Editing a nanobody against a DUF1127 protein from Shimia

The surface this nanobody covers is made of helices and short connecting loops, with hydrophobic side chains lying among acidic ones. It belongs to the target, a DUF1127 domain-containing protein from an unclassified Shimia.

Target sequence: MAYAANSAPVAAPKASGFSAFIANLAERLRQYRVYRETYNELSALSDRELNDLGLSRSMIRRLAIEASQDA

Starting nanobody: QVQLQESGGGLVQAGGSLRLSCAASGNLSSVLFMGWYRQAPGKEREFVASITPLGFTNYADSVKGRFTISRDNAKNTVYLQMNSLKPEDTAVYYCAVVQGYFGPGRRLTRYWGQGTQVTVSS

Backbone model:
């Protein structure tokens, strides 16, 4: 049995603190999904396709990070 | 659906300047970057310049030092300041928006404007 982390209760009258924590985790997951899908889609482009967009492979990570923050 | 409206093209003498504008409207969620491309007669469309929402710019080697891309975040508008123009810059200039992933079923999508003619006489 794990140590008592799950017995450290979120106070019932202040469920907003735990709810805010969960909402922040959900937002981080959403951002990661946007990052990963953007990164994967750009990475799957050929060198010619990237050049047609005016991109280099070195820009892909930055574009994916920016997309995750704007989404 | 994204709509792009270019303006600012025209006829100018070599060494002169022009400023192009591109106003974007419609569903502008998840924009990766906006940019300018050009197509001269008998040639393929080529990249000119791009700018990301956070202001990072990229330029084709042929225009570095002469062209500057900028944006007005409040108006969803990008500008291309073209200085020291050469006859070789003569082309139809197209604005583009590239949108990325923002949910299931979404894919990288590029939208084009109708283009604006830039003619540089010698």
């Amino acid at each position: 049995m794990a140590y008592a982390a799950n017995s450290a209760p979120v106070a019932a009258p202040k469920a907003s603190g735990f709810s805010a924590f969960i909402a922040n985790l959900a937002e981080r997951l959403r951002q990661y999904r946007v990052y990963r899908e953007t990164y994967n889609e750009l990475s799957a482009l050929s060198d010619r396709e990237l050049n047609d967009l005016g991109l280099s492979r070195s820009m892909i990570r930055r574009l994916a990070i920016e997309a995750s923050q704007d989404a | 659906q994204v709509q792009l409206q270019e303006s600012g093209g025209g006829l100018v003498q070599a060494g002169g300047s022009l400023r192009l504008s591109c106003a974007a409207s419609g569903n502008l969620s998840s924009v990766l970057f906006m940019g300018w491309y050009r197509q001269a007669p008998g040639k393929e469309r080529e990249f000119v310049a791009s700018i990301t929402p956070l202001g990072f710019t990229n330029y084709a080697d042929s225009v570095k030092g002469r062209f500057t891309i900028s944006r007005d975040n409040a108006k969803n508008t990008v500008y291309l300041q073209m200085n020291s123009l050469k006859p070789e810059d003569t082309a139809v200039y197209y604005c583009a928006v590239v949108q990325g992933y923002f949910g299931p079923g979404r894919r990288l999508t590029r939208y084009w404007g109708q283009g604006t003619q830039v003619t540089v006489s010698s």

All structures and effects on binding here are computed predictions, with nothing measured. Residues are numbered sequentially along each chain, without an antibody numbering scheme. Every edit is to the binder, and each mutant is built on and compared with the incumbent, the best design so far.

What happens when the starting design takes p.Ser30Ile, p.Tyr101Leu and p.Leu108Asn? The result is a large predicted loss, and the start remains the incumbent. In the binder's CDR3, Tyr101 originally rests against target Arg33, Val34 and Glu37, while Leu108 lies on target Glu41 and Leu42 and hydrogen-bonds to Glu41 through its backbone. Ser30 in CDR1 has no lasting contact. The mutant cannot be placed reliably on the target, so lost CDR3 packing is only a plausible cause.

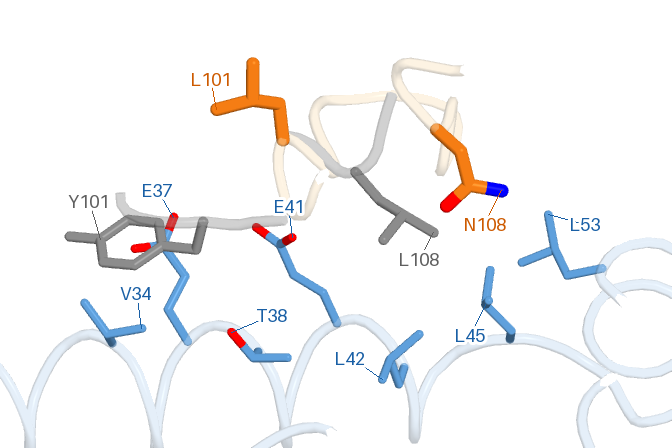
Edits p.Leu108Asn and p.Tyr101Leu, with old side chains gray and new ones orange, near target residues in blue, including Val34, Glu37, Glu41 and Leu42. Only one of the repeated predictions is pictured each time, with dashes for its possible hydrogen bonds; the text follows the consensus of the predictions, so the two can differ.

How do p.Leu54Gly, p.Gly100Met and p.Arg106Pro fare together? They bring a predicted gain, and all three are carried forward. In CDR2, binder Gly54 trades leucine's packing on target Glu66 for a backbone hydrogen bond to it. In CDR3, Met100 reaches target Glu37, Thr38 and Glu41 where glycine had no stable contact, and Pro106 settles on Glu37 where arginine only grazed Glu41. Binder Leu108 loses its backbone bond to Glu41. Broader coverage of this helix may outweigh that, though no edit can be credited separately.

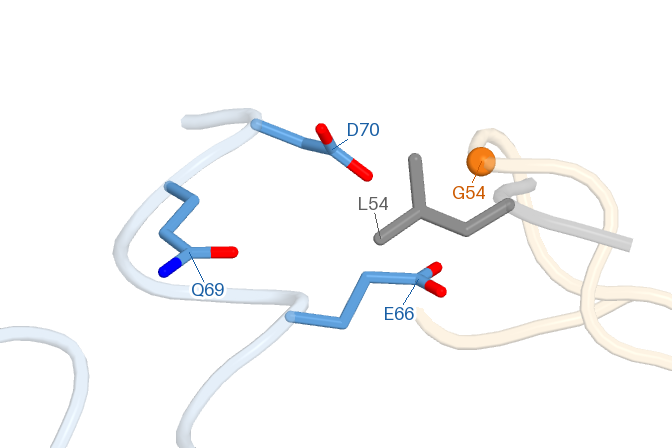
Edit p.Leu54Gly beside target Glu66, Gln69 and Asp70.

What comes of p.Leu32Ser, p.Gly54His and p.Arg107Asn? A large loss is predicted, so none is kept. In the incumbent, Leu32 of CDR1 sits against target Thr38, binder Gly54 bonds to target Glu66, and Arg107 of CDR3 brushes target Glu41. The mutant has no dependable bound arrangement to inspect. Serine may be too small and polar to stand in for leucine, or histidine may fit poorly beside Glu66.

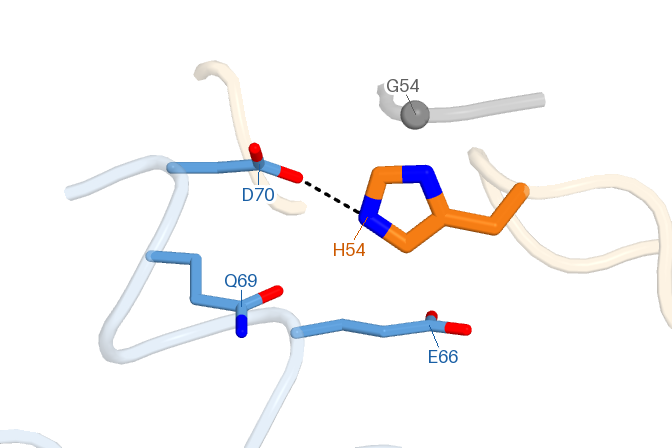
Edit p.Gly54His with target Glu66, Gln69 and Asp70.

What does p.Gln99Arg bring? Predicted binding is essentially unchanged, and the incumbent stays. Neither side chain at this CDR3 position keeps contact with the target, although binder Leu108 loses its packing on target Glu41. An added positive charge seems to offer little without a partner, even against an acidic site.

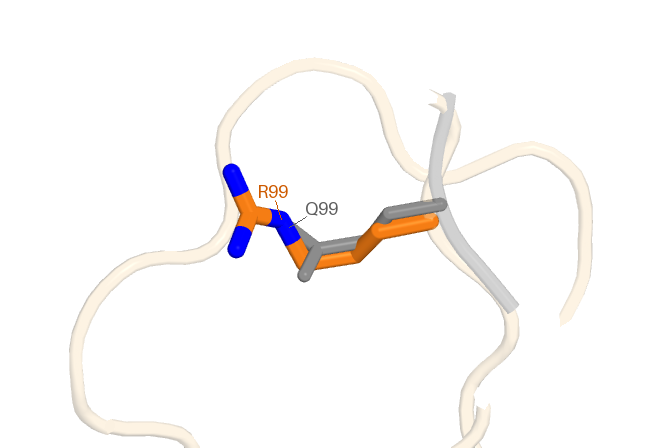
Edit p.Gln99Arg, with no target residue near enough to draw.

What does p.Asn58Leu do in CDR2? It gives a predicted loss and is dropped. Binder Asn58 both lies against target Met59 and hydrogen-bonds to the backbone of target Gly54. Leucine keeps the packing but has no amide to make the bond. The binder's own Gly54 also loses its bond to target Glu66. This suggests that the target loop needs a polar partner here.

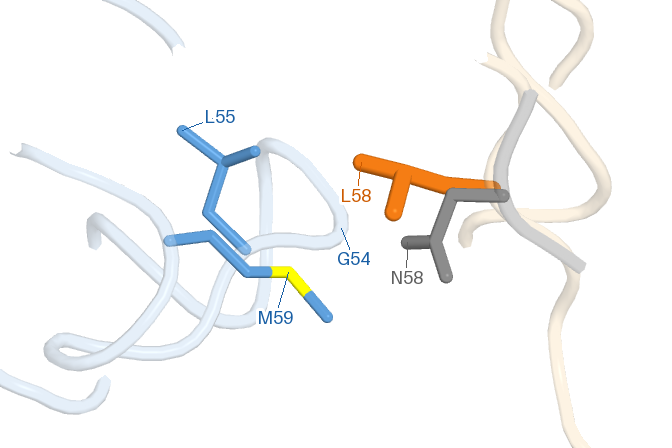
Edit p.Asn58Leu next to target Gly54, Leu55 and Met59.

How does CDR2 respond to p.Thr52Ala, p.Pro53Ala and p.Gly54Ser? The prediction is a loss, leaving the incumbent in place. Binder Thr52 packs against and hydrogen-bonds to target Glu66, whereas alanine only skims it and target Leu63. Binder position 53 stays marginal, and Ser54 both bonds to and rests on Glu66. Elsewhere, binder Tyr37 gains a hydrogen bond and Arg110 a salt bridge with target Asp52, while binder Glu44 loses its salt bridge to target Arg48. Removing the threonine hydroxyl is one possible cause among these shifts.

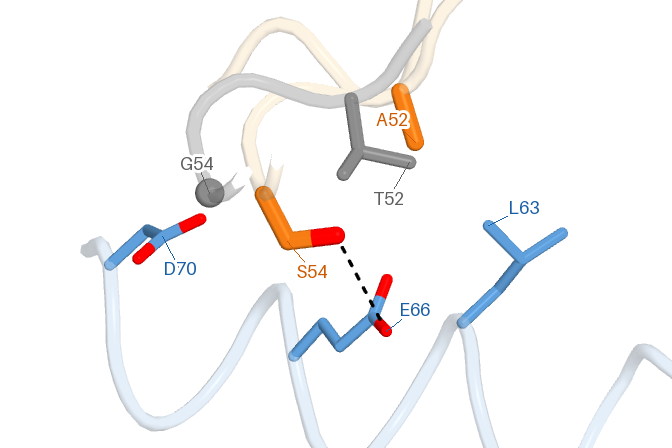
Edits p.Gly54Ser and p.Thr52Ala near target Leu63, Glu66 and Asp70.

What is the effect of p.Pro106Glu alone? A predicted loss follows, and proline is retained. Binder Pro106 lies on target Glu37, but glutamate makes only glancing contact with target Glu41, and binder Met100 also comes off Glu37. A negative charge probably sits badly beside these two glutamates, and CDR3 may miss proline's rigidity.

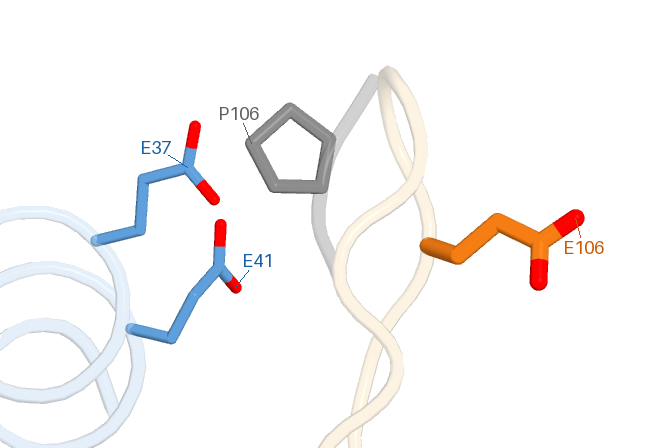
Edit p.Pro106Glu with target Glu37 and Glu41.

Where do p.Phe56Leu, p.Arg107Tyr and p.Leu108Met lead? They lead to a predicted loss and are set aside. In CDR2, Leu56 still meets target Arg62, while in CDR3, Tyr107 gives up arginine's faint contact with target Glu41. Binder Leu108 spans target Glu41, Leu42 and Leu45, but methionine holds only Leu45. Binder Leu32 also leaves target Thr38, and Met100 leaves target Glu37. Thinner packing along this stretch is a likely explanation.

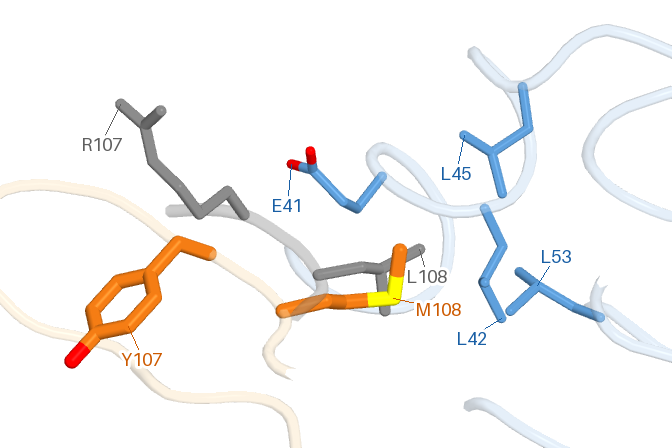
Edits p.Leu108Met and p.Arg107Tyr near target Glu41, Leu42, Leu45 and Leu53.

What about p.Pro53Val? The mutant is predicted to be about level with the incumbent and is not adopted. Proline at this CDR2 position hardly reaches target Glu66 and Asp70. Valine does lean on Asp70, and binder Thr52 picks up target Leu63, but these added contacts bring no evident benefit.

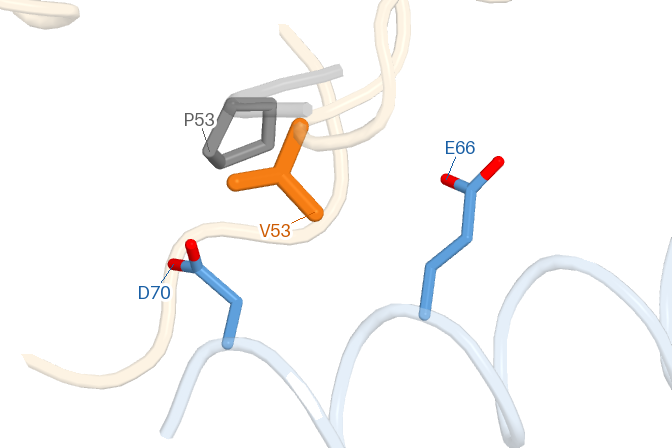
Edit p.Pro53Val beside target Glu66 and Asp70.

How does p.Arg110Leu turn out? It yields a predicted gain, making this mutant the incumbent. Arg110 in CDR3 hydrogen-bonds to the backbone of target Asp52 and lies along target Leu53. Leucine gives up the bond and touches Leu53 only lightly, while binder framework residue Phe47 gains packing on Leu53. A better fit around that target leucine is conceivable, but the contacts do not clearly explain the gain.

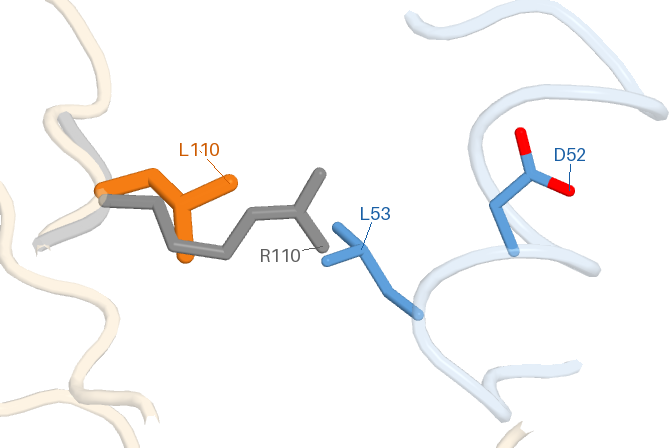
Edit p.Arg110Leu next to target Asp52 and Leu53.

How does a mutant with p.Pro53Ala, p.Val98Asn and p.Leu108Thr compare? It shows a large predicted loss, and all three edits are discarded. In the incumbent, binder Pro53 only grazes target Asp70, and Val98 of CDR3 just reaches target Leu53, whereas binder Leu108 nestles against target Glu41, Leu42 and Leu45. No trustworthy placement emerges for the mutant, so its contacts are unknown. The shorter, more polar threonine may cover the two target leucines poorly, though asparagine at the base of CDR3 could also unsettle the loop.

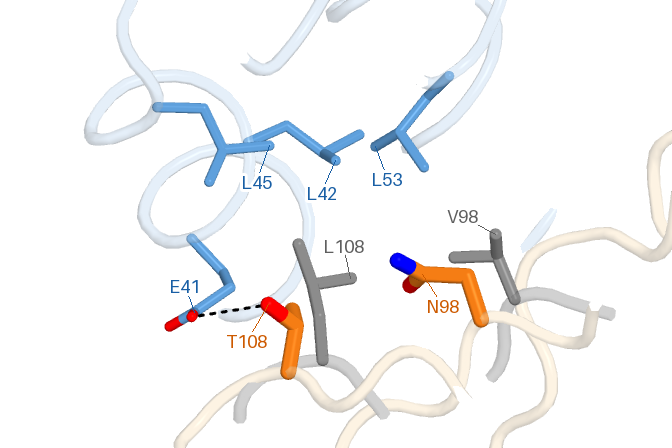
Edits p.Leu108Thr and p.Val98Asn near target Glu41, Leu42, Leu45 and Leu53.

What follows from p.Phe102Tyr, p.Gly105Pro and p.Thr109Gln in CDR3? A gain is predicted, and all three join the incumbent. Binder Tyr102 preserves the ring's packing against target Val34 and Glu37 and adds a hydrogen bond to target Thr38, as its hydroxyl allows. Binder positions 105 and 109 have no persistent target contact before or after. The new bond is the most visible explanation, though proline could also help by stiffening the loop, and this mutant does not separate the edits.

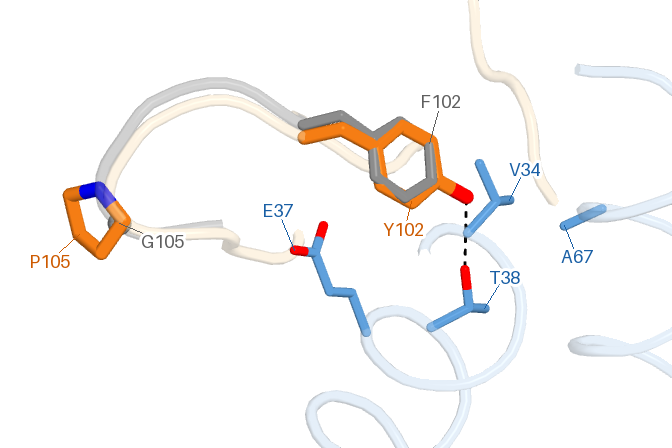
Edits p.Phe102Tyr and p.Gly105Pro with target Val34, Glu37, Thr38 and Ala67.

What happens when p.Leu110Arg restores the original residue there? No appreciable change is predicted, so leucine stays. Binder Leu110 now rests on target Leu53, and arginine exchanges that contact for a salt bridge with target Glu49. The two interactions may be worth about the same. Leucine's earlier advantage therefore seems to depend on the rest of CDR3, which has since changed.

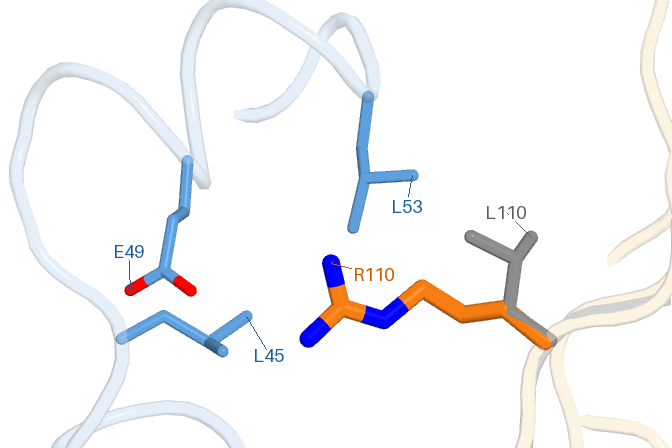
Edit p.Leu110Arg near target Leu45, Glu49 and Leu53.

What do p.Gly54Ser, p.Phe56Ala and p.Leu108Pro do in combination? The predicted loss is large, and the incumbent holds. Binder Ser54 still hydrogen-bonds to target Glu66, but Ala56 scarcely reaches that residue, on which the phenylalanine ring lies in the incumbent. Binder Pro108 only brushes target Glu41 and gives up target Leu42 and Leu45. Binder Pro106 gains packing on Glu41, while Met100 slips off target Glu37. Stripping side-chain contact from both CDR2 and CDR3 probably accounts for the loss, and proline may also distort the backbone at position 108.

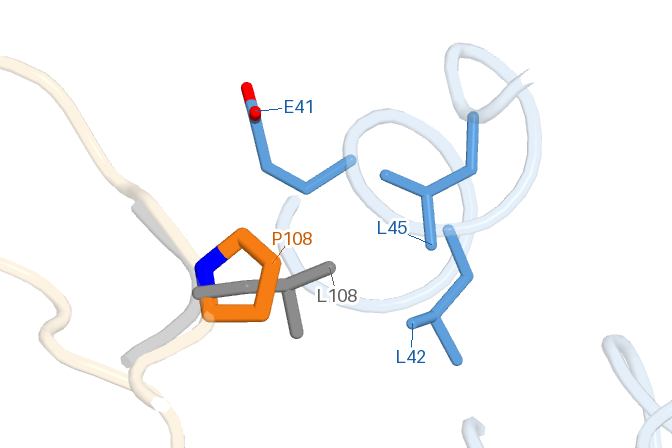
Edit p.Leu108Pro beside target Glu41, Leu42 and Leu45.

How does p.Phe33Tyr fare in CDR1? It comes out as a predicted loss, and phenylalanine is kept. Binder Phe33 lies against target Leu55 and Leu63. Tyrosine retains Leu55 and adds a hydrogen bond to the backbone of target Leu53, but loses Leu63. The hydroxyl may shift the ring within this hydrophobic patch, and the new bond apparently does not repay the cost.

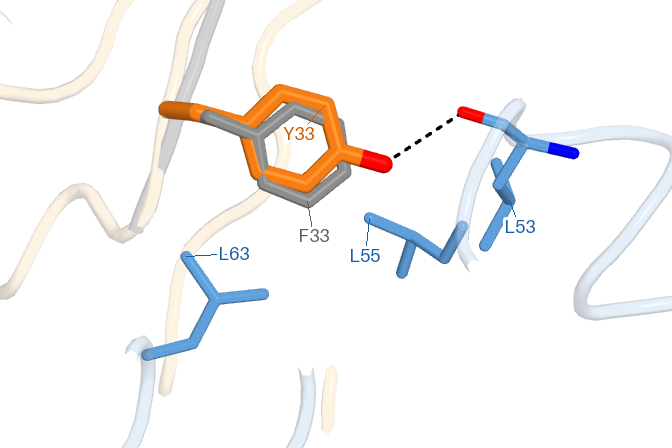
Edit p.Phe33Tyr among target Leu53, Leu55 and Leu63.

What results from p.Leu32Met, p.Pro53Leu and p.Tyr102Phe? Together they give a large predicted loss, and none is carried forward. Binder Met32 keeps leucine's contact with target Leu42 but not with target Thr38. Binder Phe102 stays on target Val34 and Glu37 but lacks the hydroxyl to bond to Thr38. In CDR2, the new Leu53 leans on target Asp70, while binder Asn58 comes off target Met59. Losing both holds on Thr38 is a plausible cause, though the share of each edit is unknown.

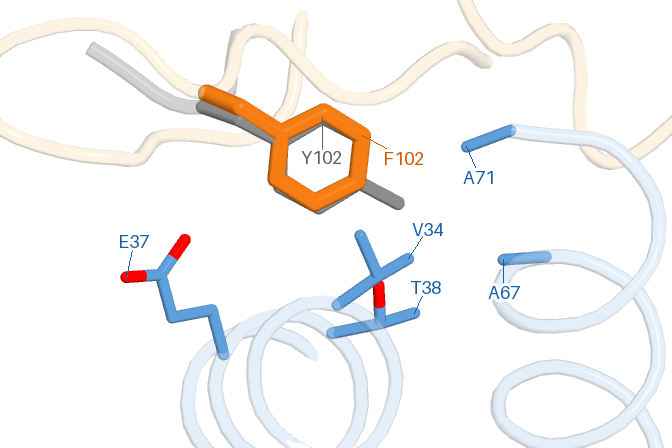
Edit p.Tyr102Phe with target Val34, Glu37, Thr38, Ala67 and Ala71.

Which design is best overall? It is the incumbent carrying p.Leu54Gly, p.Gly100Met, p.Phe102Tyr, p.Gly105Pro, p.Arg106Pro, p.Thr109Gln and p.Arg110Leu. It represents a large predicted gain over the start, and its interface is modelled with confidence.

Final nanobody: QVQLQESGGGLVQAGGSLRLSCAASGNLSSVLFMGWYRQAPGKEREFVASITPGGFTNYADSVKGRFTISRDNAKNTVYLQMNSLKPEDTAVYYCAVVQMYYGPPPRLQLYWGQGTQVTVSS

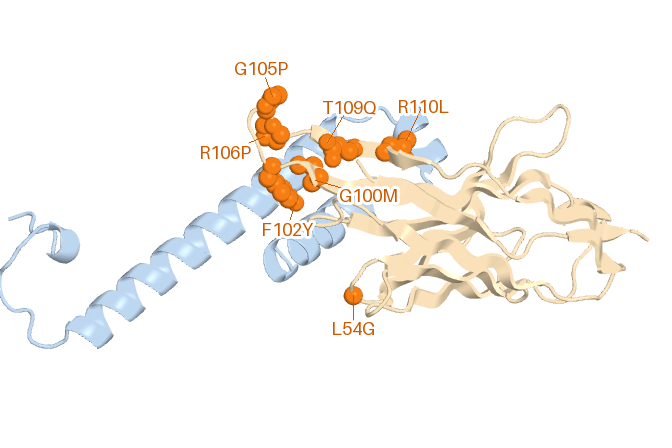
The whole final complex, with the target pale blue, the binder pale orange and the side chains that differ from the start as orange spheres.

What does this target want from a binder? Along the target stretch from Val34 to Leu45, the predictions favor broad, uncharged coverage from binder Leu32, Met100, Tyr102, Pro106 and Leu108, with the tyrosine also bonding to target Thr38. Glutamate at binder position 106 is disfavored. So is every mutant that replaces Leu32 or Leu108, although each of those carries other edits too.

Around target Leu53, Gly54, Leu55, Met59 and Leu63, the favored design uses the rings of binder Phe33, Tyr37 and Phe47, with Tyr37 and Asn58 bonding to the target backbone. Single edits argue for keeping a plain hydrophobic ring at binder position 33 and a hydrogen-bonding side chain at 58. Leucine suits position 110, though arginine does about as well in the final CDR3.

At target Glu66, the predictions favor the combination of a hydroxyl from binder Thr52, a backbone bond from Gly54 and a ring from Phe56, while position 53 accepts proline or valine. Across the site, they advise against shrinking well-packed hydrophobic side chains, setting an acid beside the target's glutamates, or assuming that an extra hydrogen bond will make up for lost packing.